Side chains at the interface of a minibinder and a bacterial nucleotidyltransferase

The target is a bacterial nucleotidyltransferase family protein, or possibly one domain of it: MFYEKVFRELNARGVRYVVVGGVALVLHGIIRLTADLDLIVDLSPENLRLFLETLKSLGFRPRLPITLEEILDPEKRSLWRREKNLVMISFYHPQNLLYQVDFFAEEPLPFTEIAQKIIWKEARDIKIPVASKELLKKLKTLSGRPQDLKDLEALEDLDE

The starting minibinder has 64 residues: QNDIQDGDDLVDLLVEFLVADRRRKGLYRSAADERRFRAFYRRELRRFMMKLGRANFPEEVRNQ

Predicted complex (target, then binder):
């Protein structure tokens, strides 16, 4: 219910986003452990405001003690990335702590490039933009962590 | 508002996308085949979610 509501509200408000991470892998047929909804969000001020207002309206709160105004400030996001290694900004829901929505504090690639590498998935009258296998491989190559290398192998097998 | 089965909400949502994608590709032989696919993936994804719950919320996991 909560995640379905997230997608419905993001779509209804015209928020530009792309599903990545574990959820995207599962949607490509790779069974793996995931509890979080990981997103790339277009960080243009108008779009980011719509995104944050959507999460707030659904009852989500930042996991760290930061304000929405601070998140909207690109200099704050850049400072958090450089000084605190904050790659993802996380939101939780007070009514169920398993609900977590994460998004990149800074775009890992220009959003115009990201938008050209999505695949649309549809069910229950919900159409969502999901990172293509190509985009997922690129993002995991940039990260290089051990789990990301296993995910890369699984993605390569799907191409076969 | 508050749905204690919200971990299942993510699982059920993902399963419906997988089921719809396989249906679009014409890969089911029958409605029974589709139901088996749905049940299998729901079980597998739920099993992974329960392992995560044990790491973060041991008391909830113990009742399963």
């Amino acid at each position: 219910m909560f995640y379905e509501k997230v997608f419905r509200e993001l779509n209804a408000r015209g928020v530009r986003y792309v599903v990545v991470g574990g959820v995207a892998l599962v949607l490509h047929g790779i069974i793996r452990l995931t509890a979080d909804l990981d997103l790339i969000v277009d960080l243009s001020p108008e779009n980011l405001r719509l995104f944050l207002e959507t999460l707030k309206s659904l009852g989500f709160r930042p996991r760290l003690p930061i304000t929405l105004e601070e998140i909207l400030d690109p200099e704050k996001r850049s400072l958090w990335r450089r000084e605190k290694n904050l790659v993802m900004i996380s939101f939780y829901h007070p009514q169920n702590l398993l609900y977590q929505v994460d998004f990149f504090a800074e775009e890992p690639l220009p959003f115009t490039e990201i938008a050209q590498k999505i695949i649309w998935k549809e069910a229950r009258d919900i159409k969502i933009p999901v990172a293509s296998k190509e985009l997922l491989k690129k993002l995991k190559t940039l990260s290089g962590r051990p789990q990301d290398l296993k995910d890369l192998e699984a993605l390569e097998d799907l191409d076969e | 508002q508050n749905d204690i089965q919200d971990g299942d909400d993510l699982v059920d949502l993902l399963v419906e996308f997988l089921v719809a994608d396989r249906r679009r590709k014409g890969l089911y032989r029958s409605a029974a085949d589709e139901r088996r696919f749905r049940a299998f993936y729901r079980r597998e994804l739920r099993r992974f979610m329960m392992k995560l719950g044990r790491a973060n919320f041991p008391e909830e996991v113990r009742n399963q």

The site combines hydrophobic helix residues of the target (Y3, F7, V26, L27), a stretch carrying the positive K121 and R124, and loops at G29 to A35 and Q95 to Y99. The binder's first helix lays L10, L13, L14, F17 and L18 against this surface, flanked by the acidic D6, D9, E16 and D21. Its second helix covers target I31 to A35.

All structures here are computed, and every effect on binding is a judgment drawn from a predicted interface, with nothing measured. Each round alters the running best, initially the starting design, and changes always refer to the binder.

Round 1 combines D9E and E16Q, and is predicted to impair binding. Binder D9 rests on target M1 and hydrogen bonds to the backbone of F2 and Y3, while binder E16 lies against target R124. The variant cannot be placed reliably. A longer side chain at 9 may spoil the hydrogen bonds, or losing a negative charge near the arginine may matter.

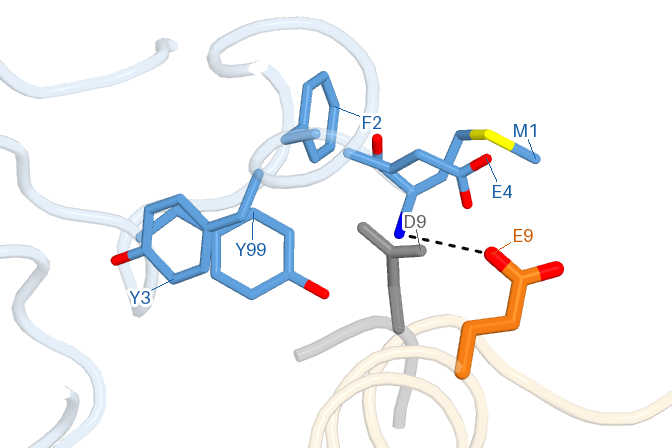
D9E beside target M1, F2 and Y3, with the old side chain gray, the new one orange and target residues blue. Dashes in these pictures mark polar contacts in a single prediction; some don't hold up in repeat predictions, and the text doesn't count them.

Round 2 makes D6E, and predicted affinity is about the same. The aspartate contacts target F2 and Y99 and hydrogen bonds to N96 and, through backbone, Y99. Glutamate only grazes N96 and Y99. Losing so much at so little cost suggests that the aspartate's contacts contribute little overall. The change is not kept.

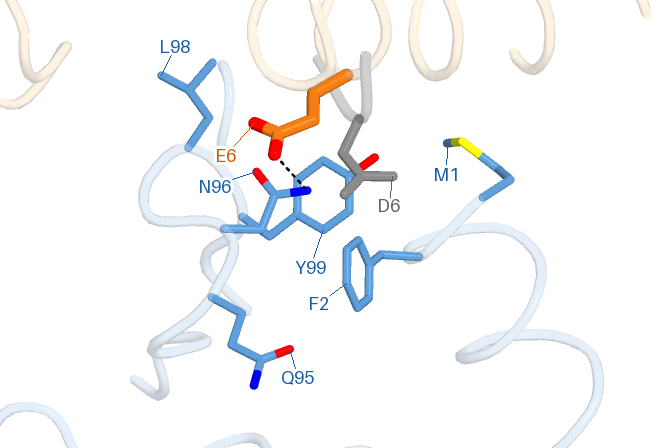
D6E near target F2, N96 and Y99.

With F17V in round 3, the modelled interface deteriorates. The phenylalanine sits among target L27, K121, E122, A123, I126 and I128, and with valine no dependable bound arrangement emerges. Valine is also hydrophobic, but it is probably too short to fill this pocket, and its branching suits a helix poorly.

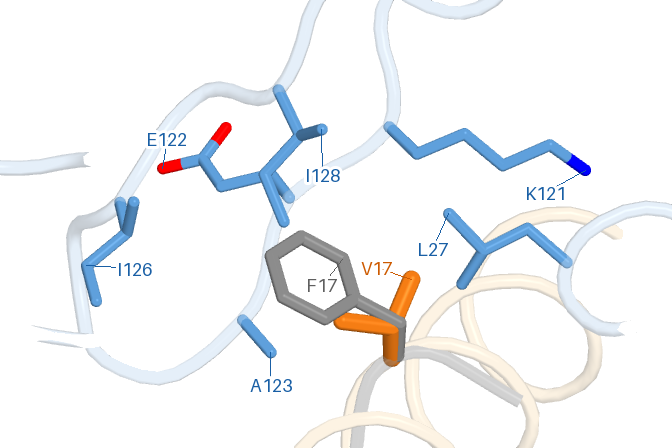
F17V among target L27, K121, A123, I126 and I128.

Round 4 pairs D6Y with L18N, leaving predicted binding essentially level. Tyrosine exchanges the aspartate's contacts for packing against target L98. At 18, hydrophobic contact with target V26 and L27 gives way to hydrogen bonds with the backbone of V26 and G29. The binder shifts, its R24 bonding to the backbone of target E122 and its M49 leaving target A35. Gains and losses may cancel, and neither change is retained.

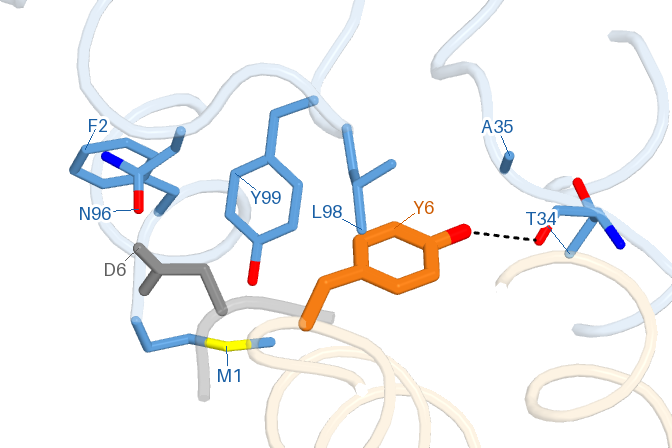
D6Y near target N96, L98 and Y99.

Round 5 tries N2Y, and the design is about as likely to bind as before, by the model. Neither side chain keeps in contact with the target, which probably explains the indifference. The starting design remains the running best.

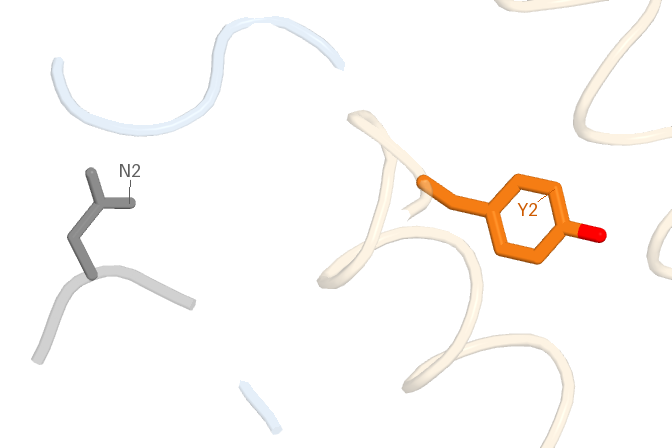
N2Y, with the old binder laid onto the new pose and no target residue close enough to draw.

In round 6, L14F and L52M make no clear difference to predicted affinity. Position 14 keeps target V26 and trades L27 for V23 and L33, while position 52 adds target L33 and L98 to A35. However, binder L13, L45 and M49 lose target F7, V26 and A35, respectively. The new side chains seem to redistribute the packing without improving it, and are set aside.

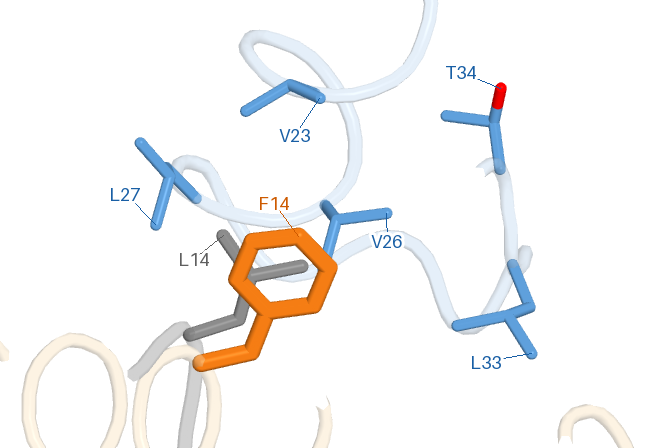
L14F beside target V23, V26, L27 and L33.

Round 7 brings D6Q and F48L, and predicted affinity is much higher. Glutamine preserves the hydrogen bonds to target N96 and Y99, and now lies against N96, L98 and Y99 while leaving F2. Leucine touches the same target I31, R32 and L33 as phenylalanine did. Elsewhere, binder L13 reaches target R124, binder Y41 bonds to the backbone of target G29, and binder K25 approaches target K121, a potentially repulsive pairing.

A neutral amide may be easier to bury than a carboxylate, or the smaller leucine may let the second helix settle better. The round cannot separate these possibilities, and both changes enter the running best.

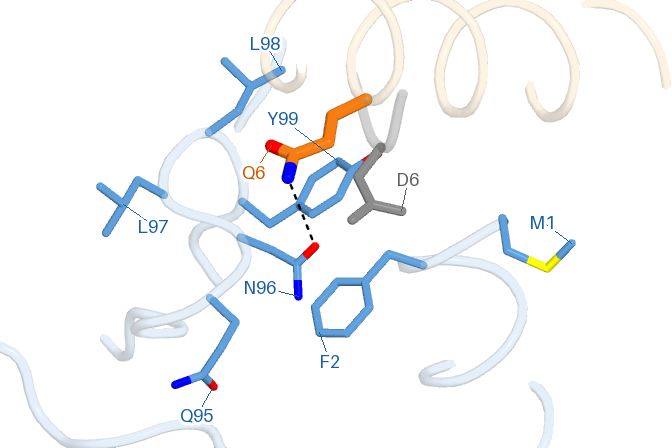
D6Q beside target N96, L98 and Y99.

Round 8 makes L13Q, which is predicted to impair binding severely. Leucine lies against target Y3, E4, F7 and R124, whereas the glutamine variant has no trustworthy placement. The two side chains are of broadly similar size, so the likely problem is a polar amide where aromatic rings and the carbon stems of charged residues favor a hydrophobic partner.

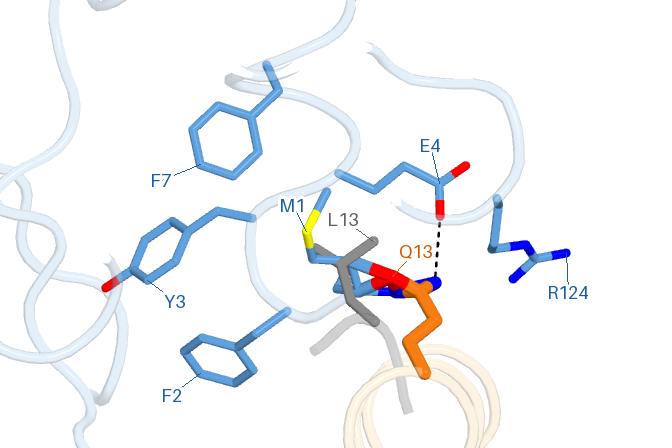
L13Q near target Y3, E4, F7 and R124.

After A20L and L52R in round 9, the modelled interface deteriorates sharply. Position 20 touches target A123 and position 52 touches target L33, both before and after. The binder moves, bringing its E16 against target A123 and its R24 against target E122. These contacts do not explain the loss, although crowding at 20 or a charge beside the target's leucine could contribute.

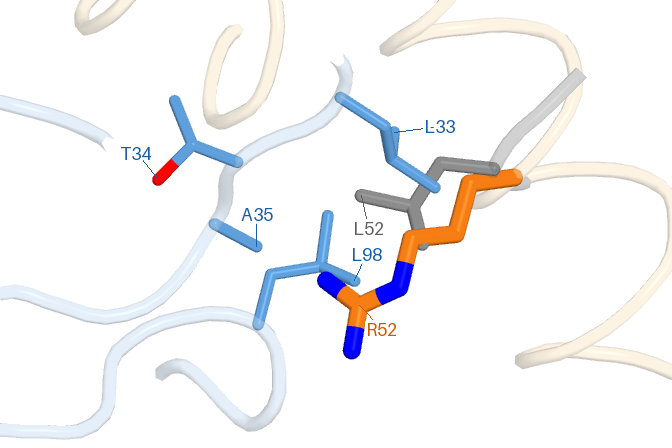
L52R near target L33, T34, A35 and L98.

Round 10 joins F17R with Y41Q, and the design is far less likely to bind, by the model. Binder F17 had filled the pocket by target L27 and I128, and binder Y41 had covered target G29 and I31. The variant's position is too uncertain to read new contacts. Putting a charge in a largely hydrophobic pocket is a plausible cause, but two aromatic rings disappear together.

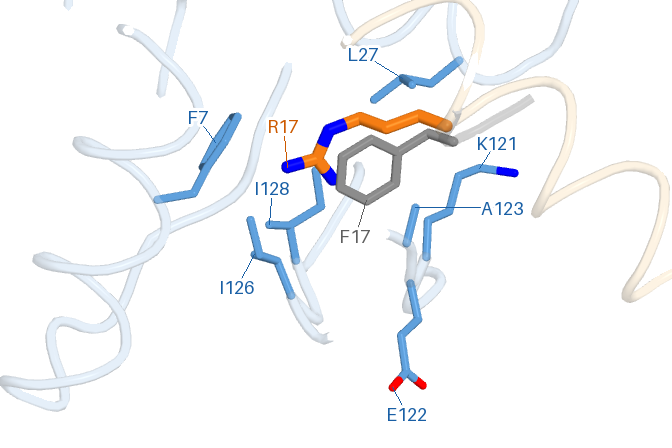
F17R, with the variant laid onto the earlier pose, among target L27, K121, A123 and I128.

Round 11, still working from the round 7 design, makes Y41W and is predicted to improve binding. Tyrosine's hydrogen bond to the backbone of target G29 is lost, but tryptophan covers I30 as well as G29 and I31. Binder Q6 and L13 also let go of target L98 and R124, respectively. Broader packing on this loop appears to be worth more than the hydrogen bond. W41 is carried forward.

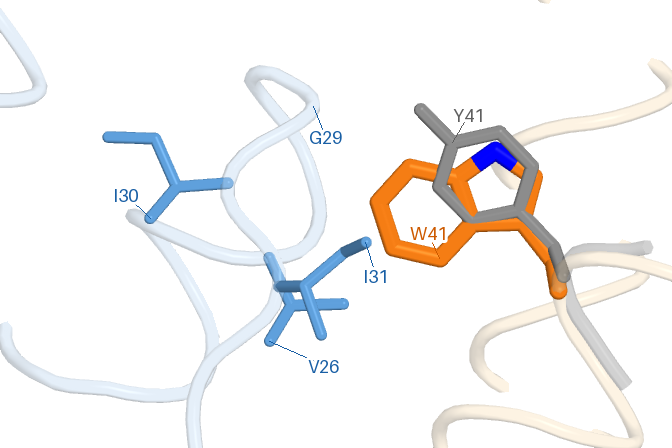
Y41W beside target G29, I30 and I31.

Round 12 introduces D9W and L13K, and predicted affinity is far lower. Beforehand, binder D9 touches target M1, and binder L13 touches target Y3, E4 and F7. Afterwards, no convincing complex is predicted. Lysine might seem a good partner for target E4, yet the result fits the hydrophobic preference suggested by L13Q. The bulky tryptophan may add to the cost.

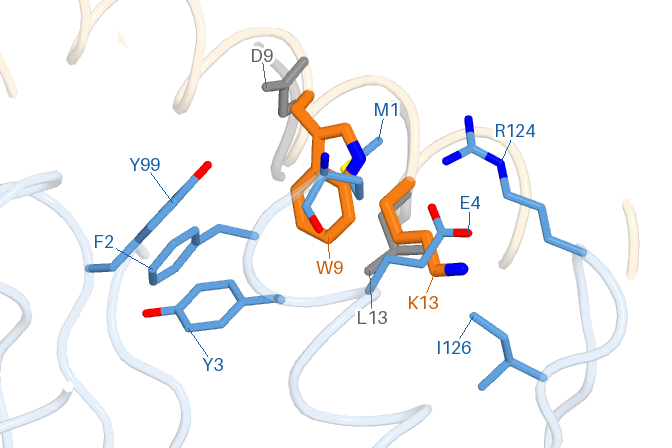
L13K and D9W, with the variant laid onto the earlier pose, near target M1, Y3 and E4.

With E16D and G53L in round 13, the modelled interface improves. Glutamate only brushed target A123 and R124, while the shorter aspartate forms a salt bridge with R124. Glycine had no lasting contact, while leucine reaches target L98 and generally favors a helix more. Target R124 also gains a backbone hydrogen bond with binder D12 and contact with binder L13, which leaves target F7. Binder L52 picks up target T34. Either change could account for the gain, and both join the running best.

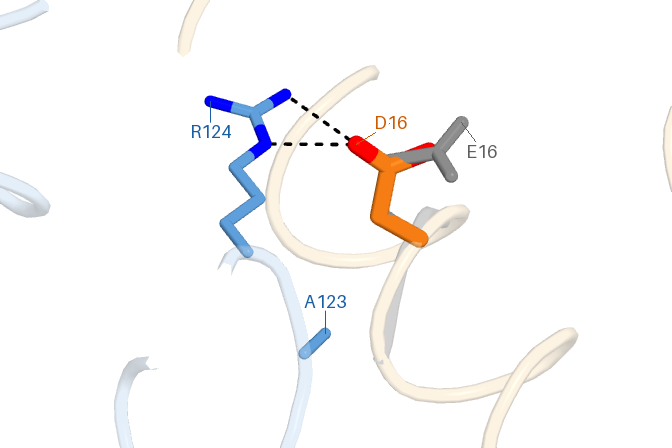
E16D beside target A123 and R124.

Round 14 makes V11L and F17Y, a pair predicted to impair binding greatly. Position 11 goes from no regular contact to skimming target T34. Tyrosine keeps most of phenylalanine's neighbors and hydrogen bonds to target K121, but loses I128. Binder Q6 and L13 gain some contacts, while binder L10, D12 and L13 lose their links to target A35, R124 and Y3, respectively. Accommodating the hydroxyl may draw the ring out of its hydrophobic seat, though V11L cannot be ruled out.

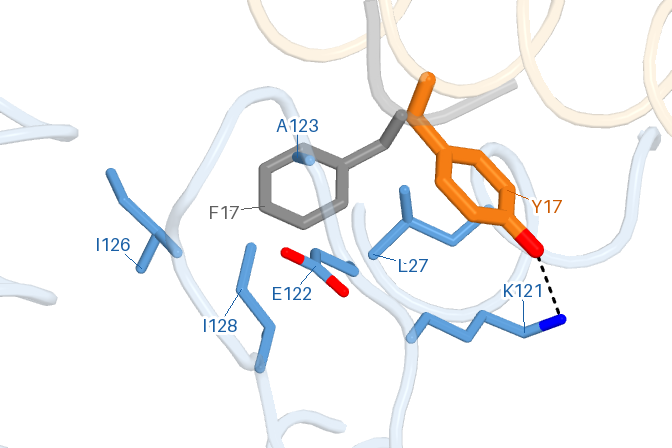
F17Y among target L27, K121, A123 and I128.

In round 15, L14I and F17G leave the design much less likely to bind, by the model. Binder L14 had rested on target V26 and L27, next to the pocket holding binder F17. The new contacts cannot be assigned with confidence. Glycine would empty that pocket and loosen the helix, consistent with F17V, and isoleucine's different branching may also matter.

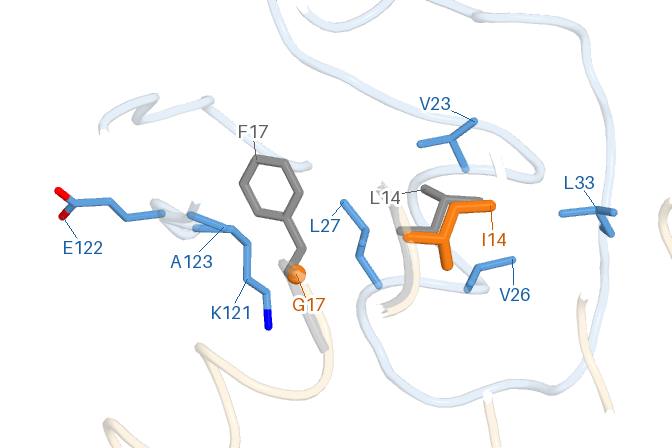
F17G and L14I, with the variant laid onto the earlier pose, near target V26, L27 and A123.

Round 16 combines L10K and L13R, and predicted affinity falls steeply. Binder L10 had contacted target Y3 and A35, and binder L13 target Y3, E4 and R124. The variant finds no well-defined position on the target. Both leucines around target Y3 become positive residues, which are probably costly to bury and may be repelled by target R124.

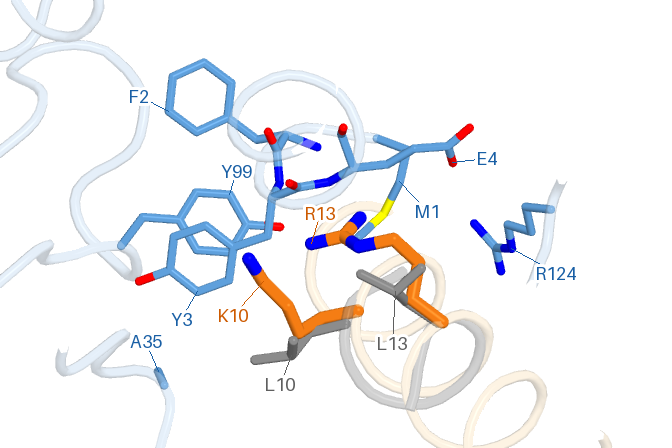
L10K and L13R, with the variant laid onto the earlier pose, near target Y3, A35 and R124.

The best design overall comes from round 13 and carries D6Q, E16D, Y41W, F48L and G53L. Its interface is confidently modelled, and its predicted affinity is much higher than that of the start.

Its sequence is: QNDIQQGDDLVDLLVDFLVADRRRKGLYRSAADERRFRAFWRRELRRLMMKLLRANFPEEVRNQ

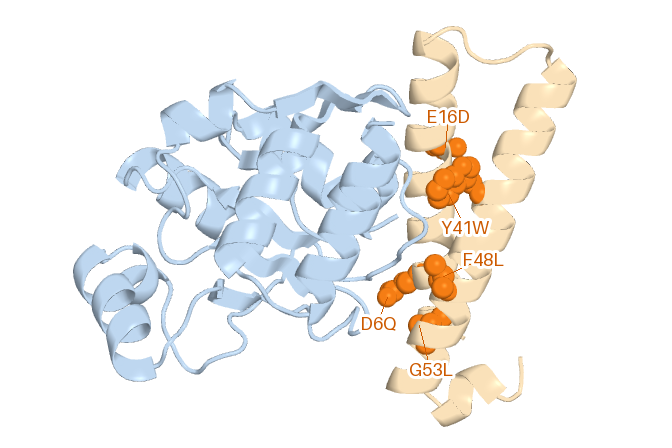
The final complex, with the target pale blue, the binder pale orange and side chains that differ from the start as orange spheres.

Against this target, the predictions favor a hydrophobic stripe on the binder's first helix, centered on leucine at 13 against target Y3 and phenylalanine at 17 in the pocket by target L27 and I128. Single changes support both assignments, and binder L10, L14 and L18 complete the stripe. On the second helix, tryptophan is preferred to tyrosine at 41, over target G29 to I31. Leucines at 48 and 53, glutamine at 6 near target N96, and aspartate at 16 facing target R124 also belong to the favored design, although each arrived with a second change. Binder D21 supplies a further salt bridge, to target K121.

The predictions argue against polar or charged residues at binder position 13 and against shrinking the side chain at 17. With less certainty, since the changes were paired, they also disfavor a charge or hydroxyl at 17 and positive residues at 10 or 52. Polar contacts appear most useful around the edges of the site, where they leave the hydrophobic packing intact.